# Designing a nanobody against a PKD domain-containing protein

The target was a PKD domain-containing protein from Bacteria division WOR-3.

Target sequence: MSIRRAWRAGVLVLLGACEMAGPLGGENHRPWSPAVSGPSAALVGERLEFSVVVFDPDGDRVRVFVAWGDGDTSDYGEFVFSGAEVIFEHSYREPGTFSISARCHDLEPKFSDWSRPRAVSVTRP

Starting nanobody, numbered sequentially rather than by an antibody scheme: DVQLQASGGGSVQAGGSLRLSCVASQNIDSIDVMGWYRQVPGSQRERVALINSRNTAYAGSVEGRFTISRDNAKNSIYLQMNNLKPEDSAVYYCRALGDNKYWGQGTQVTVSS

Predicted structure:
Amino acid sequence: MSIRRAWRAGVLVLLGACEMAGPLGGENHRPWSPAVSGPSAALVGERLEFSVVVFDPDGDRVRVFVAWGDGDTSDYGEFVFSGAEVIFEHSYREPGTFSISARCHDLEPKFSDWSRPRAVSVTRP
Amino acid sequence: DVQLQASGGGSVQAGGSLRLSCVASQNIDSIDVMGWYRQVPGSQRERVALINSRNTAYAGSVEGRFTISRDNAKNSIYLQMNNLKPEDSAVYYCRALGDNKYWGQGTQVTVSS
Repeated sequence: MSIRRAWRAGVLVLLGACEMAGPLGGENHRPWSPAVSGPSAALVGERLEFSVVVFDPDGDRVRVFVAWGDGDTSDYGEFVFSGAEVIFEHSYREPGTFSISARCHDLEPKFSDWSRPRAVSVTRP
Repeated sequence: DVQLQASGGGSVQAGGSLRLSCVASQNIDSIDVMGWYRQVPGSQRERVALINSRNTAYAGSVEGRFTISRDNAKNSIYLQMNNLKPEDSAVYYCRALGDNKYWGQGTQVTVSS
């Protein structure tokens, strides 16, 4: 299983070895999980705007990836500095409750954990 | 709606300290990110410090001198500003990001040489 697939699946698929823990040394300077802000309720077809704030303990540049919970994902954003607010837009095509999560990575790359899931309840107009 | 009330600005000499406060009208446990921005006339608002439930982030120009903190019981965040410099002079704004985006009214900080 490739590292690229772990990013897209919304779940970090760790290799069967303890590879990630060992090579990173005594200080794990991964970006911290981003924070996702935006509406918790929406109508089908409504264009929604979400803010994703990034955090990196070393102040490194990171870029963001969003899983929308409906099978779609965002493209990667541009690399930005810690504390940046990155705006993403999305529309849901079906009613339901969807869990939105985001993660980021720095230039090495080192990957953050996924953000705390954010629920969006989508209803028909 | 969340209303944000910022206070604690004022005039100090270089090297001095100030503590800004921002009180939210609602429980800040449900607000994803809060923080401080600043603006000098003719410039865009600049990020100063942000905080969520687990992490903080600082602008490079203030790191080591400013500390952001939160007190959920008082629905407040704070910015402790130490070793102030004339270039820290600005209007400071509180910001909250949750279901919606909110700005507080600014509080003026003036640092004289």

All structures and binding effects described here were predicted by computation, not measured in a laboratory.

## 1. p.Asn55Gly + p.Leu97Trp + p.Gly98Ala + p.Asp99Gln

In the starting binder, CDR2 residue Asn55 lay against target Trp32 and Phe55. In CDR3, Leu97 touched target Glu85, the backbones of Leu97 and Gly98 hydrogen-bonded to target Ser37 and Gly38 respectively, and Asp99 engaged target Ser40 and Arg118.

The predicted consequence for complex formation was a gain, and this variant became the template, the design on which further swaps were made.

The binder shifted position. Gly55 only grazed target Trp32, Trp97 rested on target Val53, and the Ala98 backbone bonded to target Ser37 and Arg118. Gln99 lacked aspartate's salt bridge to that arginine but held the target Gly38 backbone through both main chain and side chain. Binder Val33 and Leu50 also reached target Phe55. No single swap could be credited.

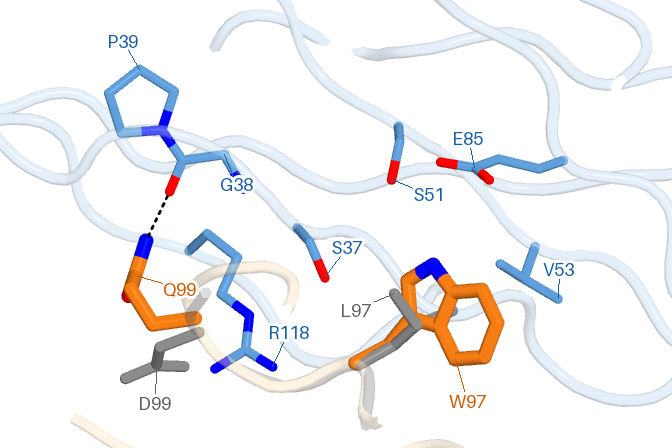
p.Asp99Gln and p.Leu97Trp, with the old binder overlaid on the new pose, old side chains gray, new ones orange, and target residues including Gly38, Val53 and Arg118 blue. These views use one predicted model apiece and draw its polar contacts as dashes; the text goes by what most predictions agree on, which may be fewer bonds.

## 2. p.Leu50Lys

Binder Leu50, in CDR2, sat against target Phe55 and Gly83. On assessment, the variant was predicted to underperform the template badly. No reliable binding arrangement emerged, probably because a charged amine is costly to bury on a nonpolar patch.

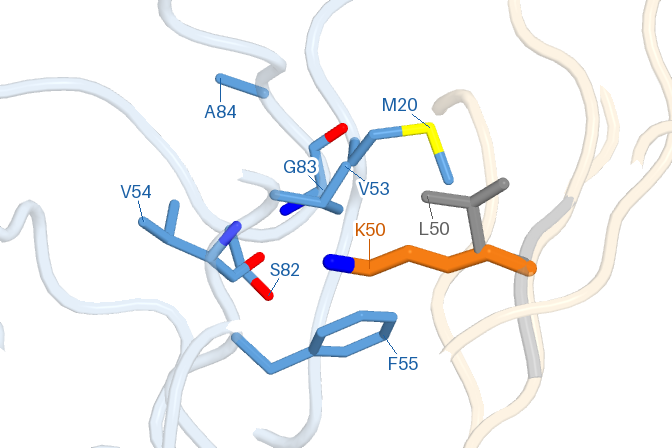
p.Leu50Lys overlaid on the template's pose, near target Val53, Phe55 and Gly83.

## 3. p.Trp97Asn

Binder Trp97 covered target Val53. For this variant, predicted affinity fell far below the template's. The complex could not be modelled with confidence; small, polar asparagine was presumably a poor cover for this hydrophobic strand residue.

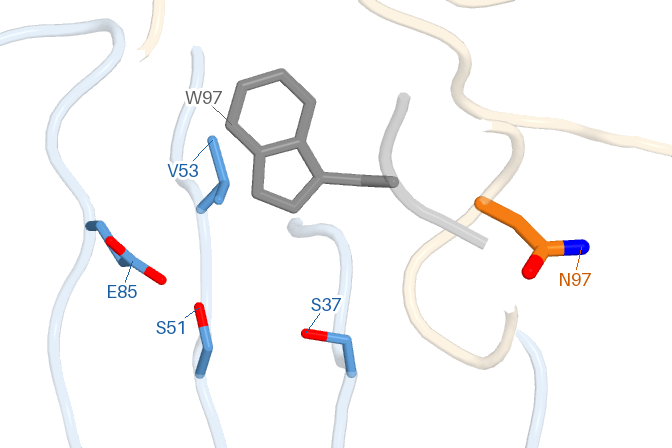
p.Trp97Asn beside target Ser51, Val53 and Glu85.

## 4. p.Gln99Val

Binder Gln99 hydrogen-bonded to target Gly38 and touched Ser40 on the same loop. The swap greatly reduced predicted affinity and left the binder's placement uncertain. Valine's side chain cannot donate a hydrogen bond, and its branching may also have constrained CDR3.

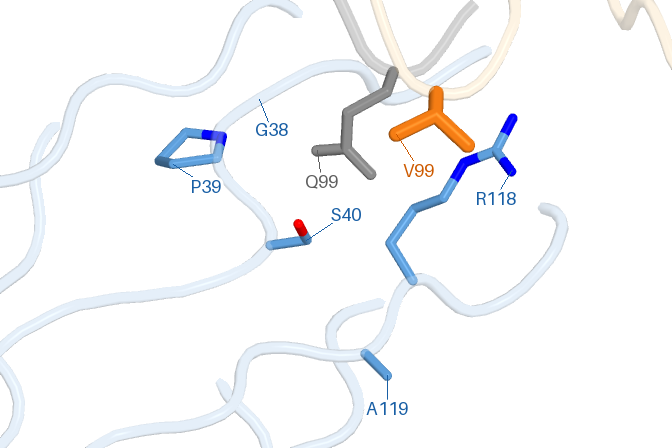
p.Gln99Val beside target Gly38, Pro39 and Ser40.

## 5. p.Leu50Gly

Binder Leu50 supplied nonpolar contact with target Phe55 and Gly83. The computed effect on complex formation was a large loss, with no dependable pose. Glycine has no side chain, so it probably left a gap and loosened the backbone.

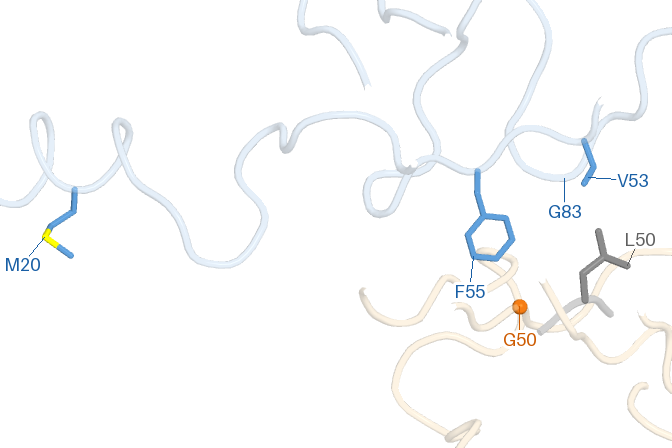
p.Leu50Gly near target Val53, Phe55 and Gly83.

## 6. p.Asp32Asn + p.Leu50Ser + p.Arg54Ser + p.Ala59Gly

Binder Asp32, in CDR1, touched target Ala35 and formed salt bridges with target Arg116 and Arg118. In CDR2, Leu50 met target Phe55 and Gly83, Arg54 met target Trp32, and Ala59 met target Cys18.

This binder was predicted to perform far below the template and could not be placed reliably. Lost charge pairing and lost packing were both plausible causes, but they could not be separated.

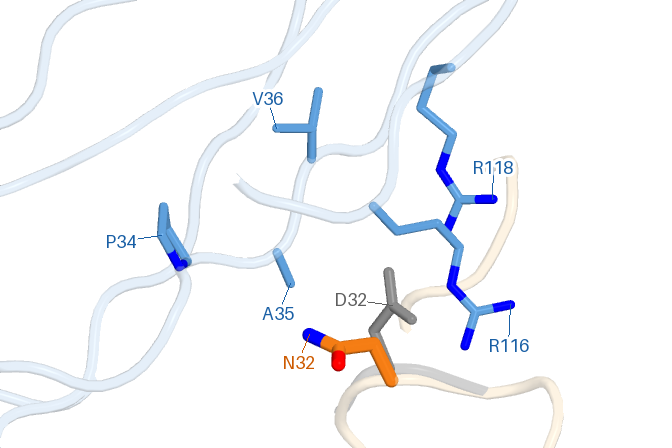
p.Asp32Asn overlaid on the template's pose, near target Ala35, Arg116 and Arg118.

## 7. p.Gln99Asp

This swap restored the starting residue where binder Gln99 held the target Gly38 backbone. Relative to the template, modelled affinity dropped steeply, and no convincing complex appeared. Aspartate had paired with target Arg118 in the starting pose, but the shifted pose apparently favored glutamine's longer reach and hydrogen-bond donor.

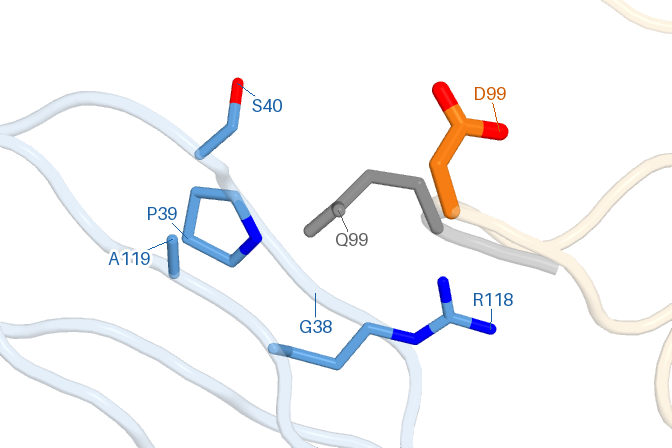
p.Gln99Asp near target Gly38, Ser40 and Arg118.

## 8. p.Asp32Thr

Binder Asp32 paired with target Arg116 and Arg118. The swap was predicted to weaken binding severely, and the geometry was unresolved. Neutral threonine cannot form salt bridges, so this single change suggested that the negative charge mattered.

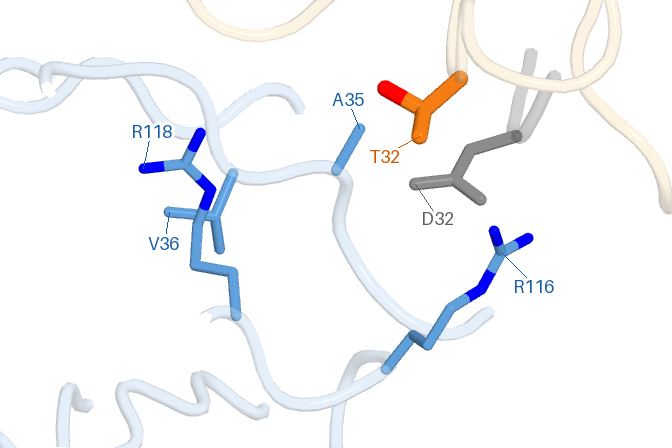
p.Asp32Thr beside target Ala35, Arg116 and Arg118.

## 9. p.Ser30Pro + p.Asp32Ser + p.Leu50Asn + p.Ala98Gly

Binder Ser30 brushed target Arg116, Asp32 bridged the target's arginine pair, Leu50 leaned on target Phe55 and Gly83, and the Ala98 backbone bonded to target Ser37 and Arg118.

The expected result for complex formation was a heavy loss. No trustworthy pose was found. The changes at binder positions 32 and 50 were likely contributors, although proline and glycine could also have altered the loops.

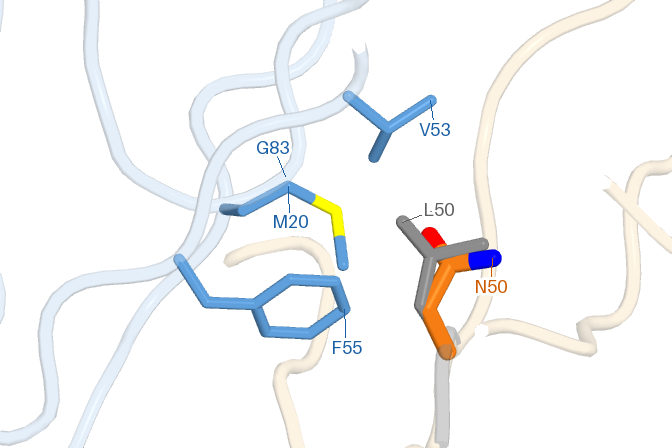
p.Leu50Asn overlaid on the template's pose, near target Phe55 and Gly83.

## 10. p.Ala57Asn

Binder Ala57, in CDR2, touched target Phe55. When assessed, the variant was predicted to outperform the template, and it became the new one.

Asn57 kept that contact and added a hydrogen bond to target Ser82, while binder Arg47 lost its bond to the target Gly83 backbone. The amide probably helped by reaching a polar partner that alanine's methyl group could not use.

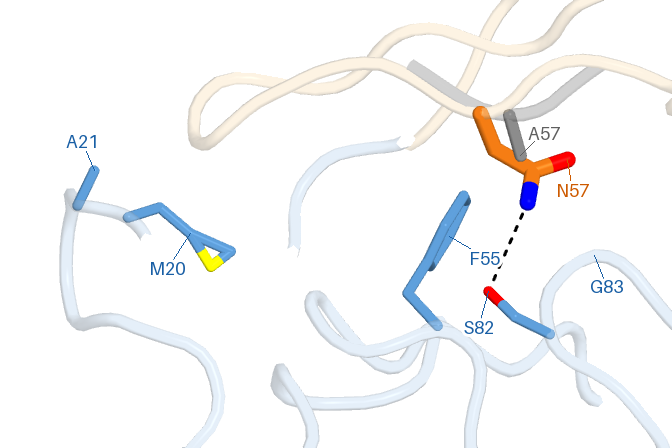
p.Ala57Asn beside target Phe55, Ser82 and Gly83.

## 11. p.Gln99Tyr

Binder Gln99 still bonded to target Gly38 and lay against target Ser40. With tyrosine, computed affinity fell sharply from the template's level, and no clear binding mode remained. The rigid ring probably could not reproduce the flexible amide's approach to the target backbone.

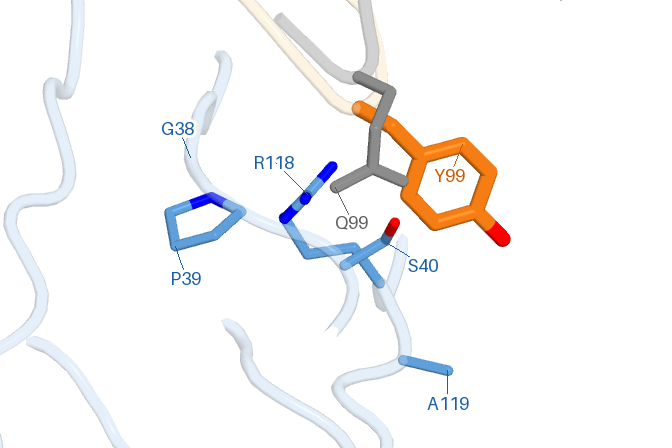
p.Gln99Tyr near target Gly38, Pro39 and Ser40.

## 12. p.Asp32Ser + p.Leu50Phe + p.Arg54Leu + p.Asn57Ser

Binder Asp32 engaged the target's arginine pair, and Arg54 lay on target Trp32. Binder Leu50 and Asn57 both touched target Phe55, with Asn57 also bonding to target Ser82.

Together, the swaps greatly lowered expected affinity and gave no credible pose. Removing the charge at position 32 may have been enough, so phenylalanine at position 50 could not be judged separately.

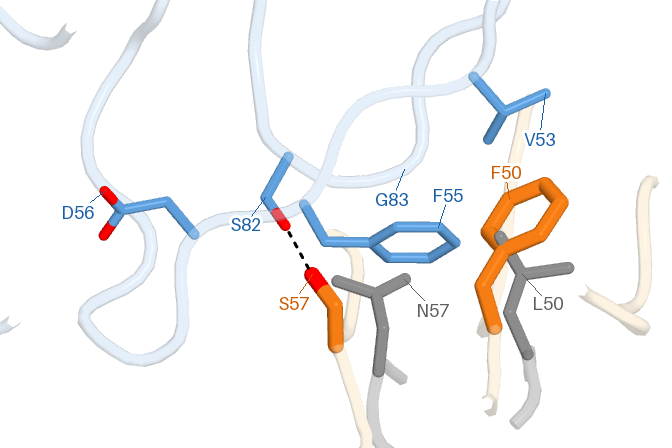
p.Asn57Ser and p.Leu50Phe near target Phe55, Ser82 and Gly83.

## 13. p.Arg54Ile

Binder Arg54 rested against target Trp32. The modelled consequence for complex formation was a loss. Ile54 still touched the tryptophan, so the contacts alone did not explain it. Arginine may have offered a cation–π attraction that isoleucine cannot.

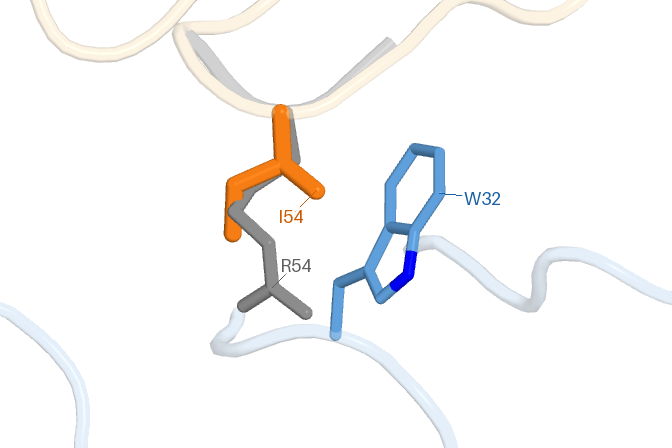
p.Arg54Ile beside target Trp32.

## 14. p.Asp32Tyr

Binder Asp32 sat by target Ala35, paired with target Arg116 and Arg118. The resulting binder was predicted to trail the template by a wide margin and had no well-defined placement. Tyrosine removed the charge, as threonine had, and may also have crowded the site.

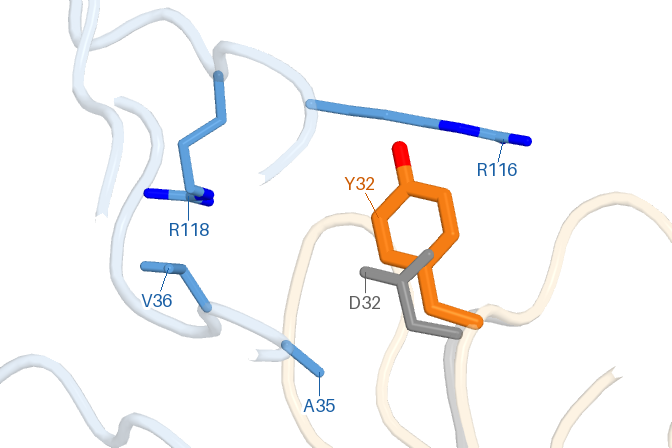
p.Asp32Tyr near target Ala35, Arg116 and Arg118.

## 15. p.Lys101Val

Binder Lys101, in CDR3, touched target Ser51 and formed a salt bridge with target Glu85. For this variant, predicted affinity rose far above the template's, and the swap was carried forward.

Val101 only skimmed target Ser37 and Ser51, but contacts appeared elsewhere. Binder Trp97 hydrogen-bonded to target Ser51, Asn100 met target Gly38, and Arg47 regained its bond to target Gly83. Removing the long lysine may have let CDR3 settle more closely, while binder Arg95 still paired with target Glu85.

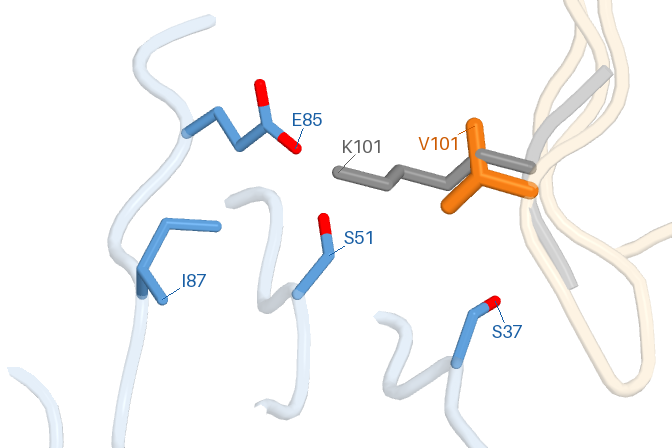
p.Lys101Val near target Ser37, Ser51 and Glu85.

## 16. p.Trp97Met + p.Ala98Gln + p.Asn100Tyr + p.Val101Ala

Binder Trp97 contacted target Ser51, Val53 and Glu85, and Ala98 bonded to target Ser37 and Arg118. Asn100 touched target Gly38, while Val101 grazed target Ser37 and Ser51.

These swaps strongly reduced predicted affinity. Met97 lay on target Ser51 and Val53 but lacked tryptophan's hydrogen bond and its contact with target Glu85. Gln98 kept the backbone bonds, Tyr100 covered target Gly38 and Pro39, and Ala101 brushed target Ser37. Losing the indole ring was a plausible cause, though it was not isolated.

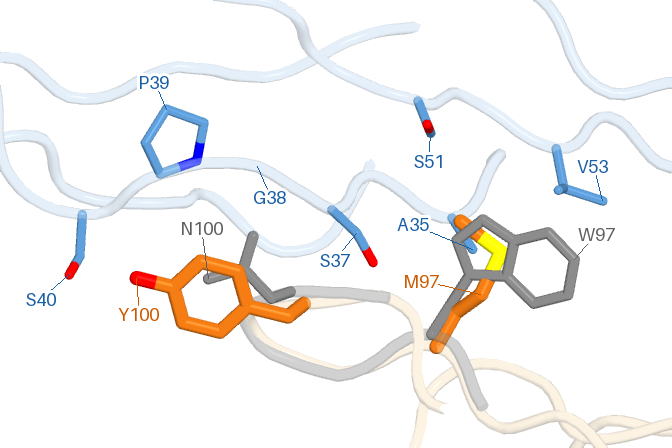
p.Trp97Met and p.Asn100Tyr near target Gly38, Pro39, Ser51 and Val53.

## 17. p.Asn57Ala + p.Trp97Leu + p.Gln99Asp + p.Asn100Asp

Binder Asn57, Trp97 and Gln99 hydrogen-bonded to target Ser82, Ser51 and Gly38 respectively, and Asn100 touched that glycine. The predicted effect on complex formation was a large loss, with no reliable structure. Removing those side-chain bonds probably contributed; p.Gln99Asp alone had already fared badly.

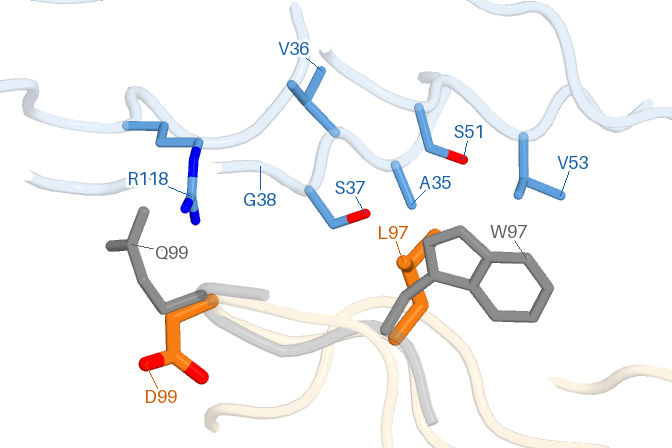
p.Trp97Leu and p.Gln99Asp near target Gly38, Ser51, Val53 and Arg118.

## What the predictions favored

The best design was variant 15, predicted to bind far better than the starting nanobody. It carried p.Asn55Gly + p.Ala57Asn + p.Leu97Trp + p.Gly98Ala + p.Asp99Gln + p.Lys101Val.

Final sequence: DVQLQASGGGSVQAGGSLRLSCVASQNIDSIDVMGWYRQVPGSQRERVALINSRGTNYAGSVEGRFTISRDNAKNSIYLQMNNLKPEDSAVYYCRAWAQNVYWGQGTQVTVSS

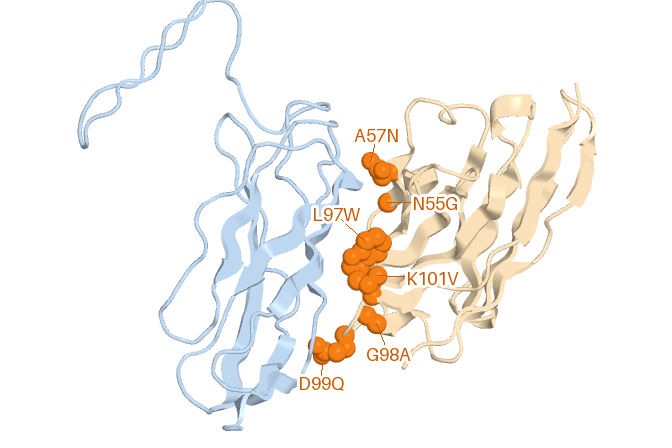
The final complex, with the target pale blue, the binder pale orange and side chains that differ from the start as orange spheres.

In CDR1, the predictions favored a short, acidic Asp32 facing target Arg116 and Arg118. In CDR2, they favored hydrophobic Leu50 against target Phe55 and Gly83, arginine over isoleucine at 54 beside target Trp32, and an Asn57 amide reaching target Ser82.

In CDR3, they favored Trp97, which combined packing on target Val53 with a hydrogen bond to target Ser51, and Gln99, whose amide met the target Gly38 backbone. Binder Val33, Arg47, Arg95 and the Ala98 backbone also made contacts, but were never tested individually.

The changes to avoid, by these predictions, were neutralizing binder position 32, putting a charged or tiny residue at 50, making 97 small and polar, and replacing Gln99 with valine, aspartate or tyrosine. At 101, compact valine was preferred to lysine, even at the cost of a salt bridge.